# Side-chain swaps in a minibinder against a polymerase nucleotidyl transferase domain-containing protein

The target is a polymerase nucleotidyl transferase domain-containing protein from Alphaproteobacteria.

Target sequence: MAETATSDLLEKVLDTLRRSQSDLRREGIVHAAVFGSVARRQERPDSDIDLLVDVDQQASTIDLLDIIRLERLLSRELGRPVELTVRDRLKPAFRAGVEREAVRAY

Starting binder sequence: PSLLEEIVREVIDFLDYVVLLIKRLIRKAERAVRRAAAEAGEGGDDEERKRVEQAKEALDDINEQFDRFLESVREIKEALRELAEEAERLQ

The predicted pose of the binder on its target:
Amino acid sequence: MAETATSDLLEKVLDTLRRSQSDLRREGIVHAAVFGSVARRQERPDSDIDLLVDVDQQASTIDLLDIIRLERLLSRELGRPVELTVRDRLKPAFRAGVEREAVRAY
Amino acid sequence: PSLLEEIVREVIDFLDYVVLLIKRLIRKAERAVRRAAAEAGEGGDDEERKRVEQAKEALDDINEQFDRFLESVREIKEALRELAEEAERLQ
């Protein structure tokens, strides 16, 4: 059965992040927000979901493979590719713009 | 740092590069399939919808193999880090 009703993708993403908060915190992700076209409600069918996350530097040894594993888990849950961007690894030139539009889930 | 430590770092960097490259290619394929699925849902014929479903199945297979590859890369990186630690102790 095809879905015929348009759903609000931003709210779906925020809800998914909030429901997954305990699991994500266990992995070291202490804050999560949505940015990019989904946060602006301008996404196209081929748009990725862009997430901005804060990682617990004291307790976490998150490396590239951990980030990709979490991206893949969330992508399966949300049905679209998810890109995780760690705030501290974001280039300063882009950080202000990303933070300005970000919508916090937690 | 020893020569062995430099080699280990270079191998780890190369593995990360390969992982990122494959991720990008899979993402590109996924976007193409998602766009084709949206077009097929707008009144595409049965053959187009069937091709989209076959592409989705192929992507599922590819993603499963990529998950196995990621686990293998993780194991290799762990072994390489252990090797570098042993080399440091021998100094």
């Amino acid at each position: 059965m095809a879905e015929t009703a348009t759903s609000d993708l931003l709210e779906k993403v925020l809800d998914t992040l909030r429901r997954s908060q305990s699991d994500l915190r266990r992995e070291g992700i202490v804050h999560a927000a949505v940015f990019g076209s989904v946060a602006r409600r301008q996404e196209r069918p081929d748009s990725d979901i862009d997430l901005l996350v804060d990682v617990d530097q004291q307790a976490s040894t998150i490396d590239l493979l951990d980030i990709i594993r979490l991206e893949r888990l969330l992508s399966r849950e949300l049905g679209r590719p998810v890109e995780l961007t760690v705030r501290d690894r974001l280039k300063p030139a882009f950080r202000a713009g990303v933070e300005r539009e970000a919508v916090r889930a937690y | 740092p020893s020569l062995l430590e430099e080699i280990v770092r270079e191998v780890i960097d190369f593995l990360d590069y390969v992982v990122l490259l494959i991720k990008r290619l899979i993402r590109k394929a996924e976007r193409a399939v998602r766009r084709a699925a949206a077009e097929a849902g707008e009144g595409g014929d049965d053959e187009e919808r069937k091709r989209v479903e076959q592409a989705k199945e192929a992507l599922d297979d590819i993603n499963e193999q990529f998950d196995r590859f990621l686990e293998s890369v993780r194991e290799i990186k762990e072994a390489l880090r252990e090797l570098a630690e042993e080399a440091e102790r021998l100094q």

All structures and binding outcomes here come from computation, and none has been measured.

## 1. Binder positions 16, 19 and 66

The binder swaps Asp16→Tyr, Val19→Ile and Phe66→Leu are predicted to weaken binding, so the starting design remains the running best. Tyr16 keeps the contact with target Leu64, reaches Leu65 and hydrogen-bonds to Asp63, while Leu66 still meets target Arg72. However, Ile19 only grazes target Leu65, which Val19 rested against, and binder Lys23 loses its salt bridge to target Glu83. These losses may outweigh the gains.

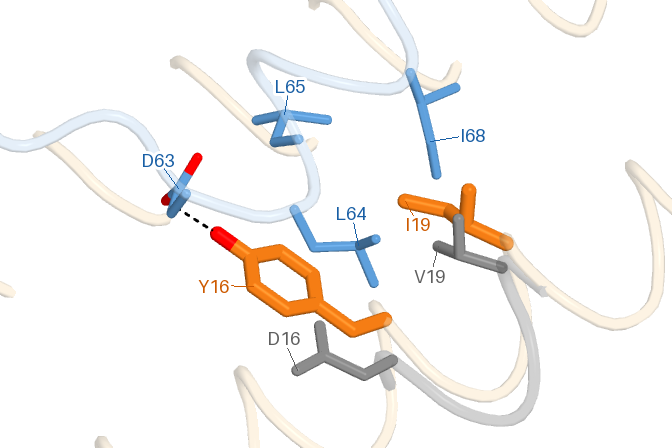
Asp16→Tyr and Val19→Ile near Asp63, Leu64, Leu65 and Ile68, with old side chains in gray, new ones in orange and target residues in blue. These views use one predicted model apiece and draw its polar contacts as dashes; the description keeps to bonds found in a majority of the models.

## 2. Binder positions 35, 70 and 77

With Arg35→Ala, Leu70→Phe and Lys77→Glu, predicted binding weakens sharply. Phe70 extends its contact from target Ile68 to Leu65 and Arg69. But Ala35 gives up the salt bridge to target Asp46, and Glu77 turns an attraction to target Asp63 into a meeting of negative charges. Poorer charge matching is a likely cause.

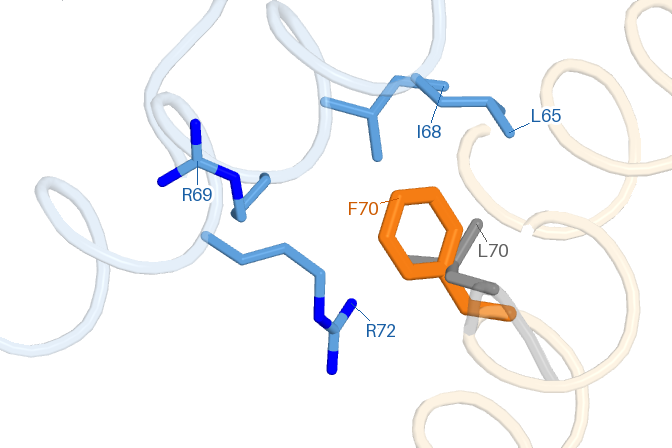
Leu70→Phe beside target Leu65, Ile68, Arg69 and Arg72.

## 3. Binder positions 27, 35 and 73

Arg27→Tyr, Arg35→Tyr and Val73→Ser leave predicted binding about the same, and the running best stands. Tyr27 trades salt bridges with target Glu71 and Glu83 for a hydrogen bond to Asp48, staying against Pro81. Tyr35 leaves target Asp46, Ser73 draws back from Leu65, and binder Lys23 and Arg31 also lose salt bridges. The contacts do not explain why these losses cost so little.

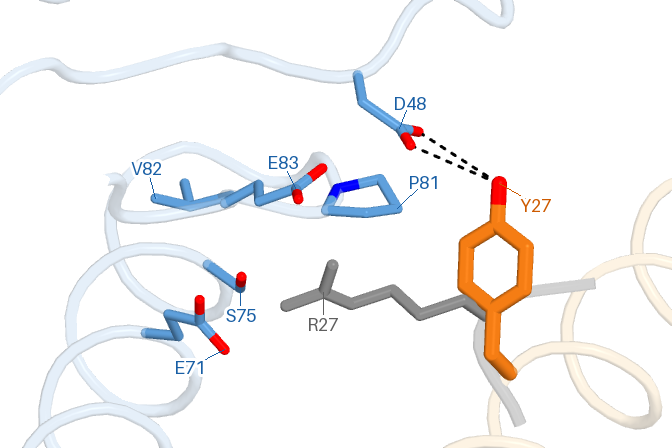
Arg27→Tyr among target Asp48, Glu71, Pro81, Val82 and Glu83.

## 4. Binder positions 27, 30 and 53

The mutant carrying Arg27→Phe, Glu30→Ser and Glu53→Arg is predicted to strengthen binding and becomes the running best. In the first helix, Phe27 replaces arginine's polar contacts by lying against target Asp48, Pro81 and Val82. Ser30 settles onto target Pro81, which glutamate only brushed, and position 53 has no lasting contact either way. A ring and a small neighbor may fit this proline–valine surface well, although no swap is tested alone.

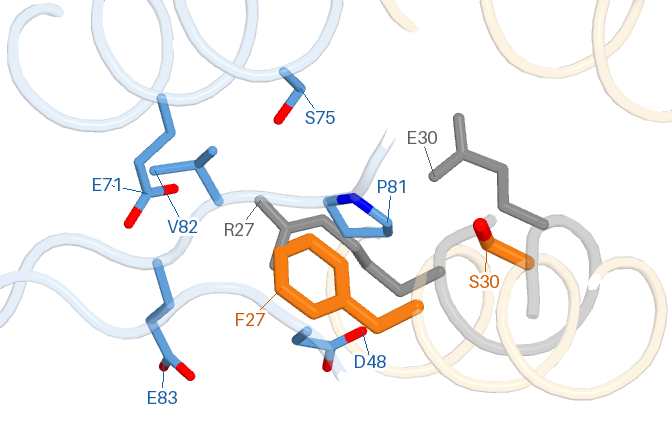
Arg27→Phe and Glu30→Ser near target Asp48, Pro81 and Val82.

## 5. Binder positions 20, 38 and 67

Leu20→Ala, Ala38→Leu and Asp67→Ser are predicted to weaken binding greatly. The mutant cannot be placed reliably on the target, so only the old contacts offer clues. Leu20 touched target Leu64, Ala38 sat against Pro45, and Asp67 paired with Arg72 and Arg76. Serine cannot supply the negative charge that suits those arginines.

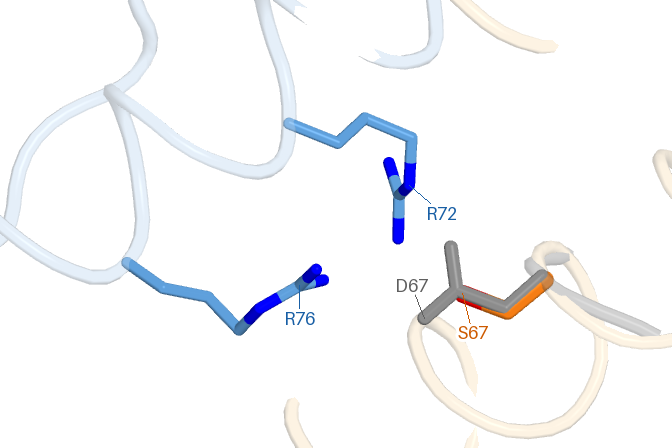
Asp67→Ser by target Arg72 and Arg76, with the mutant laid onto the earlier design's pose.

## 6. Binder positions 31, 66 and 70

A large weakening of binding is predicted for Arg31→Leu, Phe66→Ile and Leu70→Arg, and the modelled placement is uncertain. Leucine cannot reproduce Arg31's salt bridge to target Asp48, and isoleucine lacks the ring that met target Arg72. Arg70 puts a charge where leucine touched the nonpolar target Ile68. Any of these could contribute.

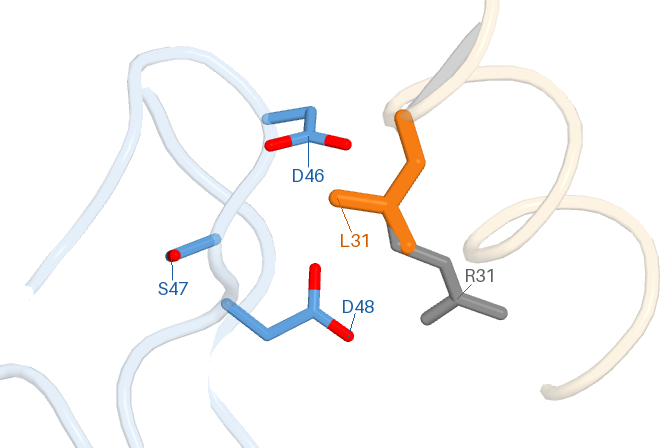
Arg31→Leu near target Asp46, Ser47 and Asp48, with the mutant laid onto the earlier design's pose.

## 7. Binder positions 20, 66 and 67

Combining Leu20→Glu, Phe66→Tyr and Asp67→Val is predicted to weaken binding severely, with no dependable arrangement of the complex. Tyr66 retains a ring, but Glu20 introduces charge where leucine met target Leu64, and Val67 removes the partner of target Arg72 and Arg76. As in mutant 5, positions 20 and 67 change together, so their effects cannot be separated.

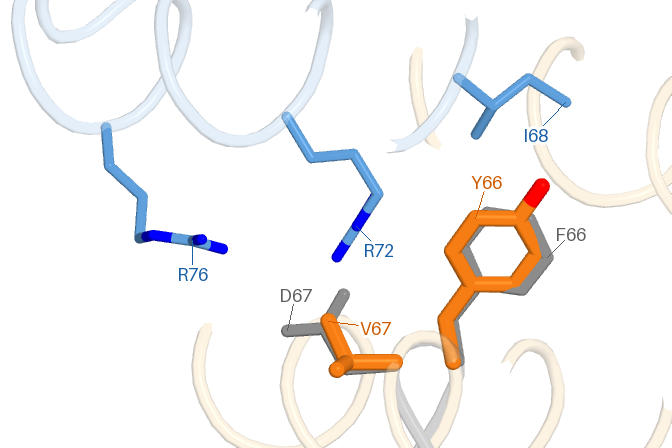
Asp67→Val and Phe66→Tyr near target Ile68, Arg72 and Arg76, with the mutant laid onto the earlier design's pose.

## 8. Binder positions 23, 30 and 34

Predicted binding is far weaker after Lys23→Gln, Ser30→Thr and Arg34→Pro. Gln23 hydrogen-bonds to target Glu71 and Arg72 but cannot form lysine's salt bridges to Glu71 and Glu83. Thr30 keeps the contact with target Pro81. Pro34 abandons arginine's hydrogen bonds to the backbone of target Pro45, Asp46 and Ser47 and its salt bridge to Asp48. Lacking a backbone NH, proline may also distort the helix.

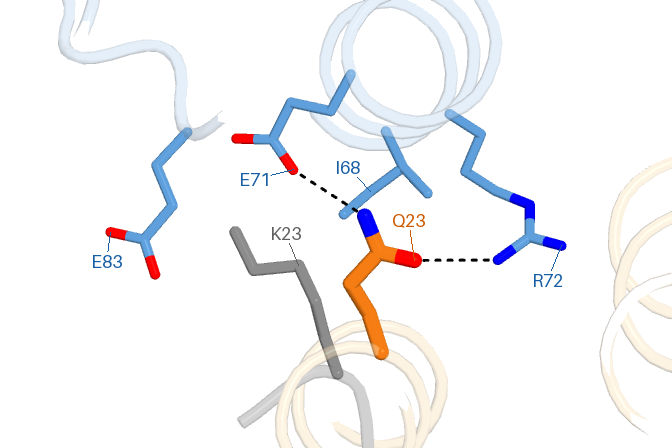
Lys23→Gln among target Ile68, Glu71, Arg72 and Glu83.

## 9. Binder positions 16, 30 and 38

Asp16→Pro, Ser30→Ala and Ala38→Ile are predicted to weaken binding substantially. Pro16 touches target Leu65 as well as Leu64, but Ala30 no longer holds target Pro81, and Ile38, despite its size, loses Pro45. Binder Lys23 also parts from target Glu83. Proline and the branched isoleucine both favor helices less than alanine does, so strain in the first helix is possible.

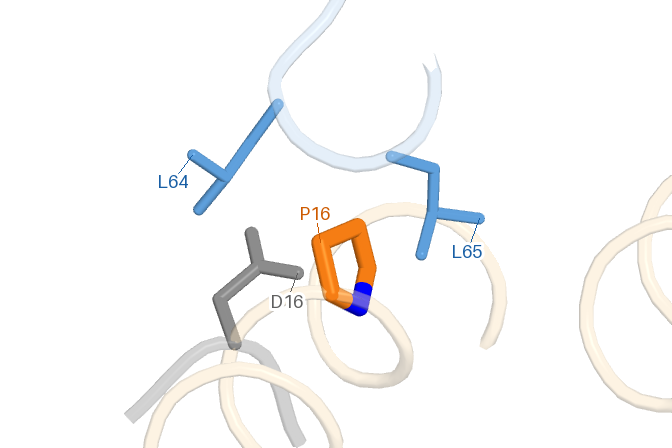
Asp16→Pro next to target Leu64 and Leu65.

## 10. Binder positions 20, 35 and 74

The swaps Leu20→Phe, Arg35→Pro and Arg74→Asn bring a steep predicted weakening of binding, and no trustworthy bound position emerges. Previously, Leu20 met target Leu64, Arg35 paired with Asp46, and Arg74 only skimmed Leu65. Pro35 both removes a charge and may bend the helix, while the larger Phe20 could crowd its neighbors.

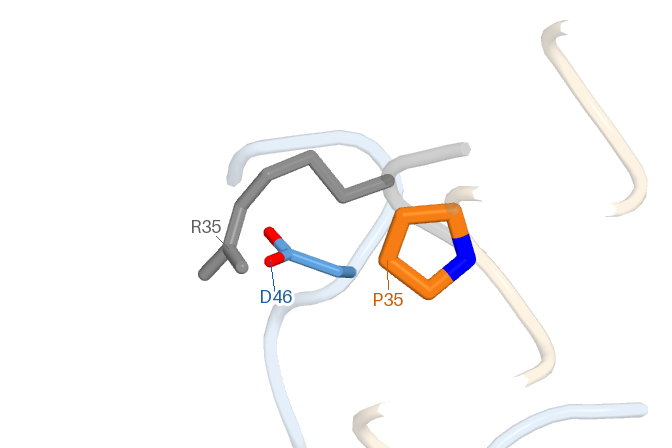
Arg35→Pro near target Asp46.

## 11. Binder positions 20, 27 and 34

Leu20→Lys, Phe27→Tyr and Arg34→Tyr are together predicted to weaken binding. Lys20 still reaches target Leu64. Tyr27 leaves target Asp48 but keeps Pro81 and Val82, adding a hydrogen bond to the Val82 backbone. Tyr34 rests on target Arg80 and gives up arginine's bonds to the loop from Pro45 to Asp48. Losing that network is a plausible cause.

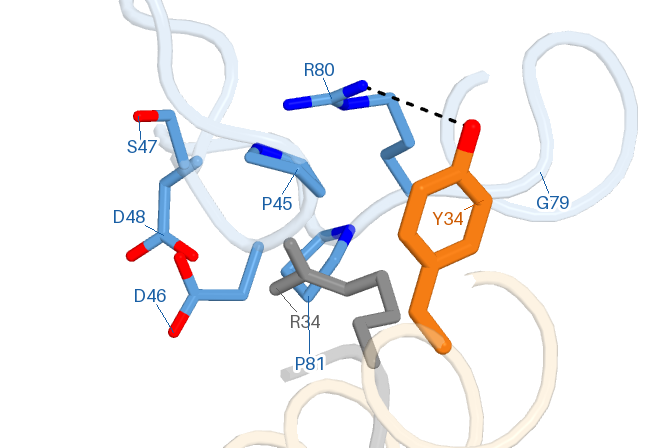
Arg34→Tyr by the target loop from Pro45 to Asp48 and by Arg80 and Pro81.

## 12. Binder positions 16, 30 and 31

For Asp16→His, Ser30→Glu and Arg31→Trp, the prediction is much weaker binding. His16 preserves the contact with target Leu64. Glu30 loses target Pro81, and Trp31 makes none of arginine's contacts with Asp46 and Asp48. Binder Arg34 also loses its hydrogen bond to the target Pro45 backbone. Adding an acid and removing a base probably suits this acidic loop poorly.

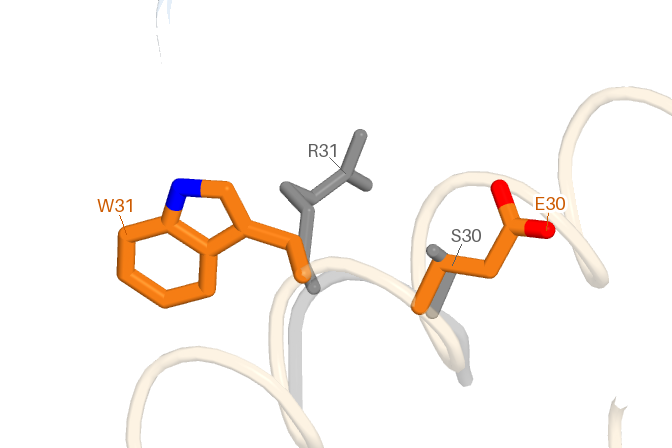
Arg31→Trp and Ser30→Glu, with the old binder laid onto the new pose and no target residue close enough to draw.

## 13. Binder positions 27, 66 and 77

Phe27→Pro, Phe66→Ala and Lys77→Leu are predicted to weaken binding markedly. Pro27 retains only target Pro81, Ala66 scarcely reaches Arg72, and Leu77 cannot pair with Asp63. Binder Arg74 picks up salt bridges to target Asp63 and Asp66, but these apparently cannot make up for the lost rings and a proline in mid-helix.

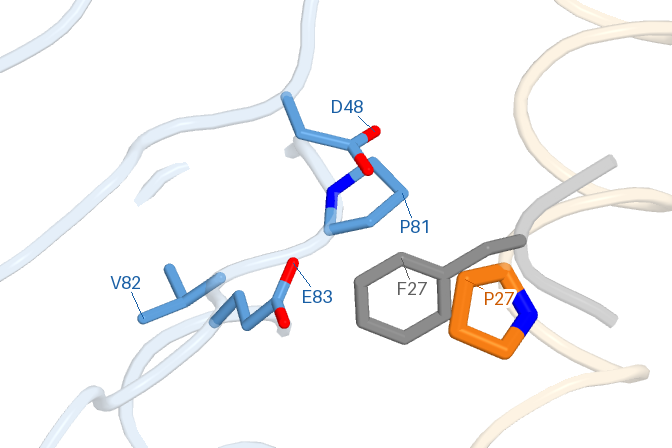
Phe27→Pro near target Asp48, Pro81, Val82 and Glu83.

## 14. Binder positions 17, 64 and 88

Predicted binding is essentially unchanged by Tyr17→Gly, Glu64→Arg and Glu88→Arg, and the swaps are not kept. None of these positions holds a stable contact with the target before or after, which may explain the tolerance. Binder Arg81 gains a salt bridge to target Asp63 without evident benefit.

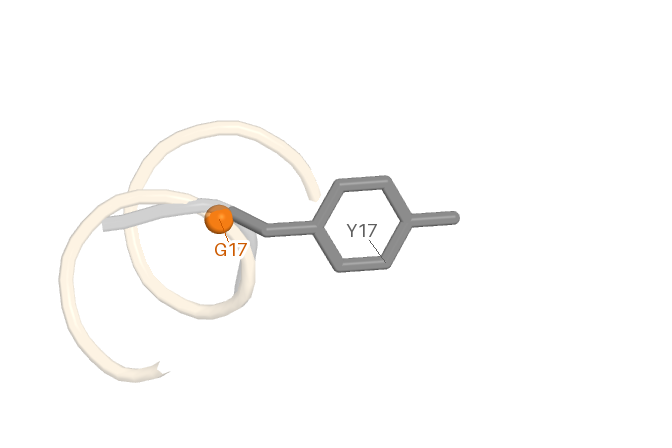
Tyr17→Gly, with no target residue close enough to draw.

## 15. Binder positions 31, 35 and 63

The mutant with Arg31→Gln, Arg35→Glu and Asn63→Tyr is predicted to weaken binding by a wide margin. Gln31 and Glu35 both disengage from the target, dropping the salt bridges to Asp48 and Asp46, respectively. Tyr63 leans on target Arg72 where asparagine hydrogen-bonded to it. The shift toward negative charge beside the acidic loop again looks unfavorable.

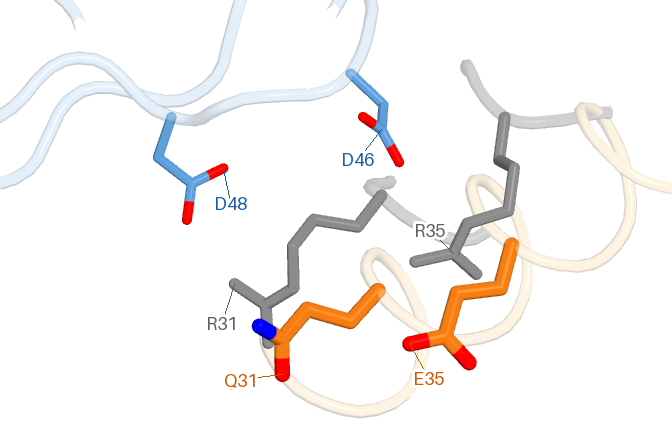
Arg31→Gln and Arg35→Glu near target Asp46 and Asp48.

## 16. Binder positions 10, 17 and 73

Glu10→Arg, Tyr17→Ala and Val73→Ala make little difference to predicted binding, so mutant 4 remains the running best. Positions 10 and 17 have no persistent target contact in either form. Ala73 only grazes target Leu65, which valine sat against, suggesting that this contact is dispensable.

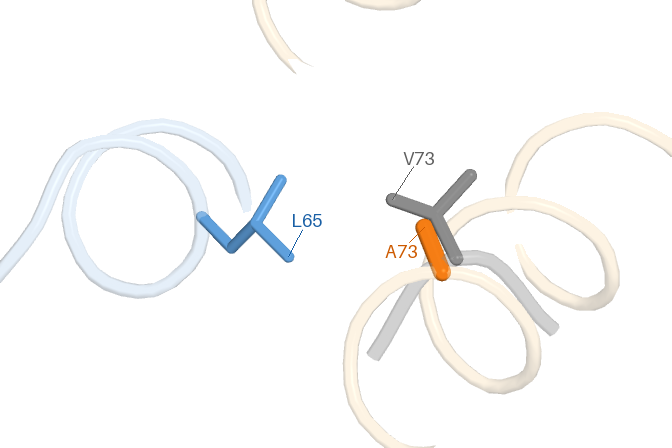
Val73→Ala beside target Leu65.

## 17. Binder positions 27, 63 and 73

Phe27→Tyr, Asn63→Ala and Val73→Ala are predicted to strengthen binding, and this mutant becomes the running best. Tyr27 leaves target Asp48, stays against Pro81 and Val82, and hydrogen-bonds to Ser75 and the Val82 backbone. Ala63 gives up the hydrogen bonds to target Arg72, and Ala73 makes only slight contact with Leu65. Binder Val19 and Phe66 now reach target Ile68, while binder Leu20 eases away from Leu64.

The new hydrogen bonds and closer fit around target Ile68 may both help. Tyr27 is no guarantee, however: mutants 3 and 11 carry it, without the Ser75 bond, and show no predicted gain.

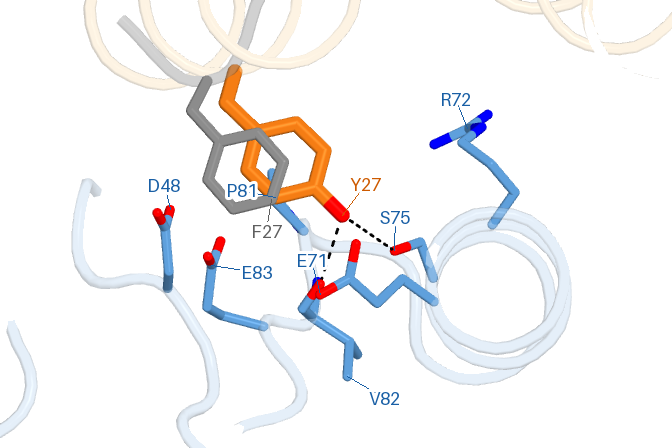
Phe27→Tyr among target Asp48, Ser75, Pro81 and Val82.

## 18. Binder positions 20, 70 and 81

With Leu20→Ala, Leu70→Tyr and Arg81→Leu, binding is predicted to weaken drastically, and the binder's position is unresolved. Leu70 fitted against target Leu65, Ile68 and Arg69, where tyrosine may be too bulky. Leu81 cannot keep the salt bridge to target Asp63. Leu20 had little target contact left, so any cost there may be indirect.

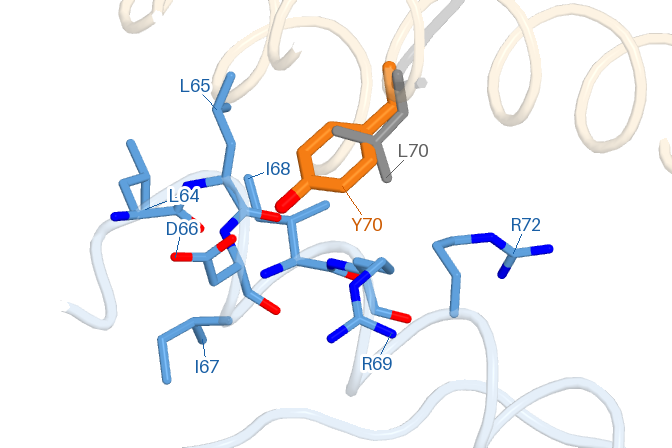
Leu70→Tyr near target Leu65, Ile68 and Arg69, with the mutant laid onto the earlier design's pose.

## 19. Binder positions 23, 27 and 73

Lys23→Tyr, Tyr27→His and Ala73→Phe are predicted to weaken binding greatly. The binder shifts on the target. Tyr23 keeps target Ile68 and hydrogen-bonds to Arg72, but the salt bridges to Glu71 and Glu83 are gone. His27 loses tyrosine's contacts with target Ser75, Pro81 and Val82, and Phe73 lands on Leu64. Lost anchors and added bulk could both drive the shift.

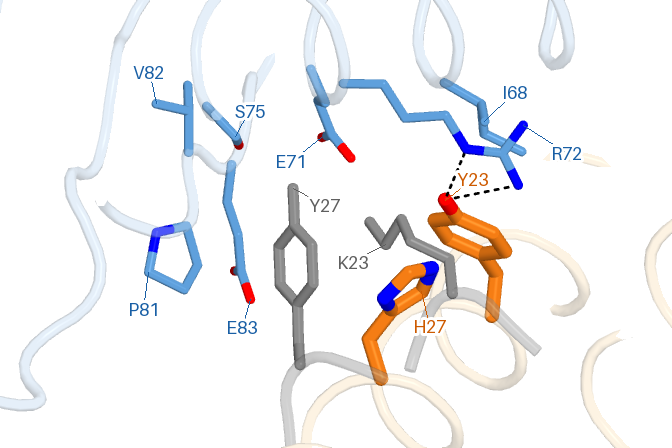
Tyr27→His and Lys23→Tyr near target Ile68, Glu71, Arg72, Ser75, Pro81, Val82 and Glu83.

## The final design

Mutant 17 is the best overall, with a confidently modelled interface and far stronger predicted binding than the start. It carries Arg27→Tyr (by way of Phe), Glu30→Ser, Glu53→Arg, Asn63→Ala and Val73→Ala.

Final binder sequence: PSLLEEIVREVIDFLDYVVLLIKRLIYKASRAVRRAAAEAGEGGDDEERKRVRQAKEALDDIAEQFDRFLESAREIKEALRELAEEAERLQ

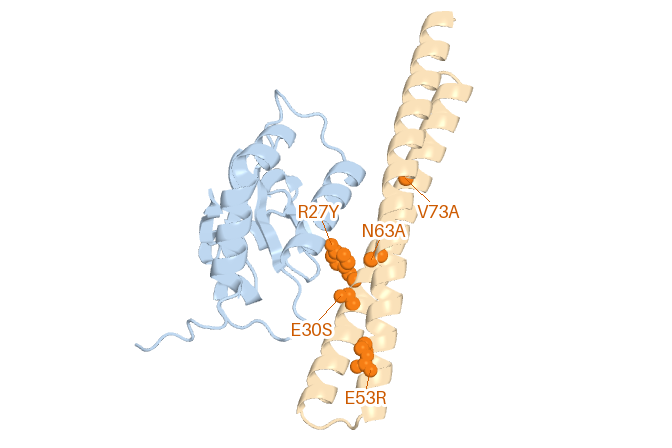
The final complex, with the target in pale blue, the binder in pale orange and side chains that differ from the start as orange spheres.

## What the predictions favor

Because swaps come in groups, preferences at single positions are inferences. On the binder's first helix, the predictions favor arginines at 31, 34 and 35 facing the acidic target loop from Pro45 to Asp48, with a small Ala38 against Pro45. They favor Lys23 for target Glu71 and Glu83, and a ring at 27, with serine at 30, over target Pro81 and Val82. Tyrosine at 27 can also bond to target Ser75.

Target Leu65 and Ile68 are best matched by nonpolar side chains: binder Val19, Phe66 and Leu70. On the second helix, binder Asp67 complements target Arg72 and Arg76, while binder Arg74, Lys77 and Arg81 meet target Asp66 and Asp63. Binder positions 63 and 73 accept alanine, and 10, 17, 64 and 88 appear tolerant.

The predictions disfavor proline in the first helix, acids facing the target's aspartates, loss of the charges at binder positions 23, 31, 34 and 67, and bulkier or charged residues at 70. They also favor keeping binder Leu20, since every mutant that replaces it has weaker predicted binding.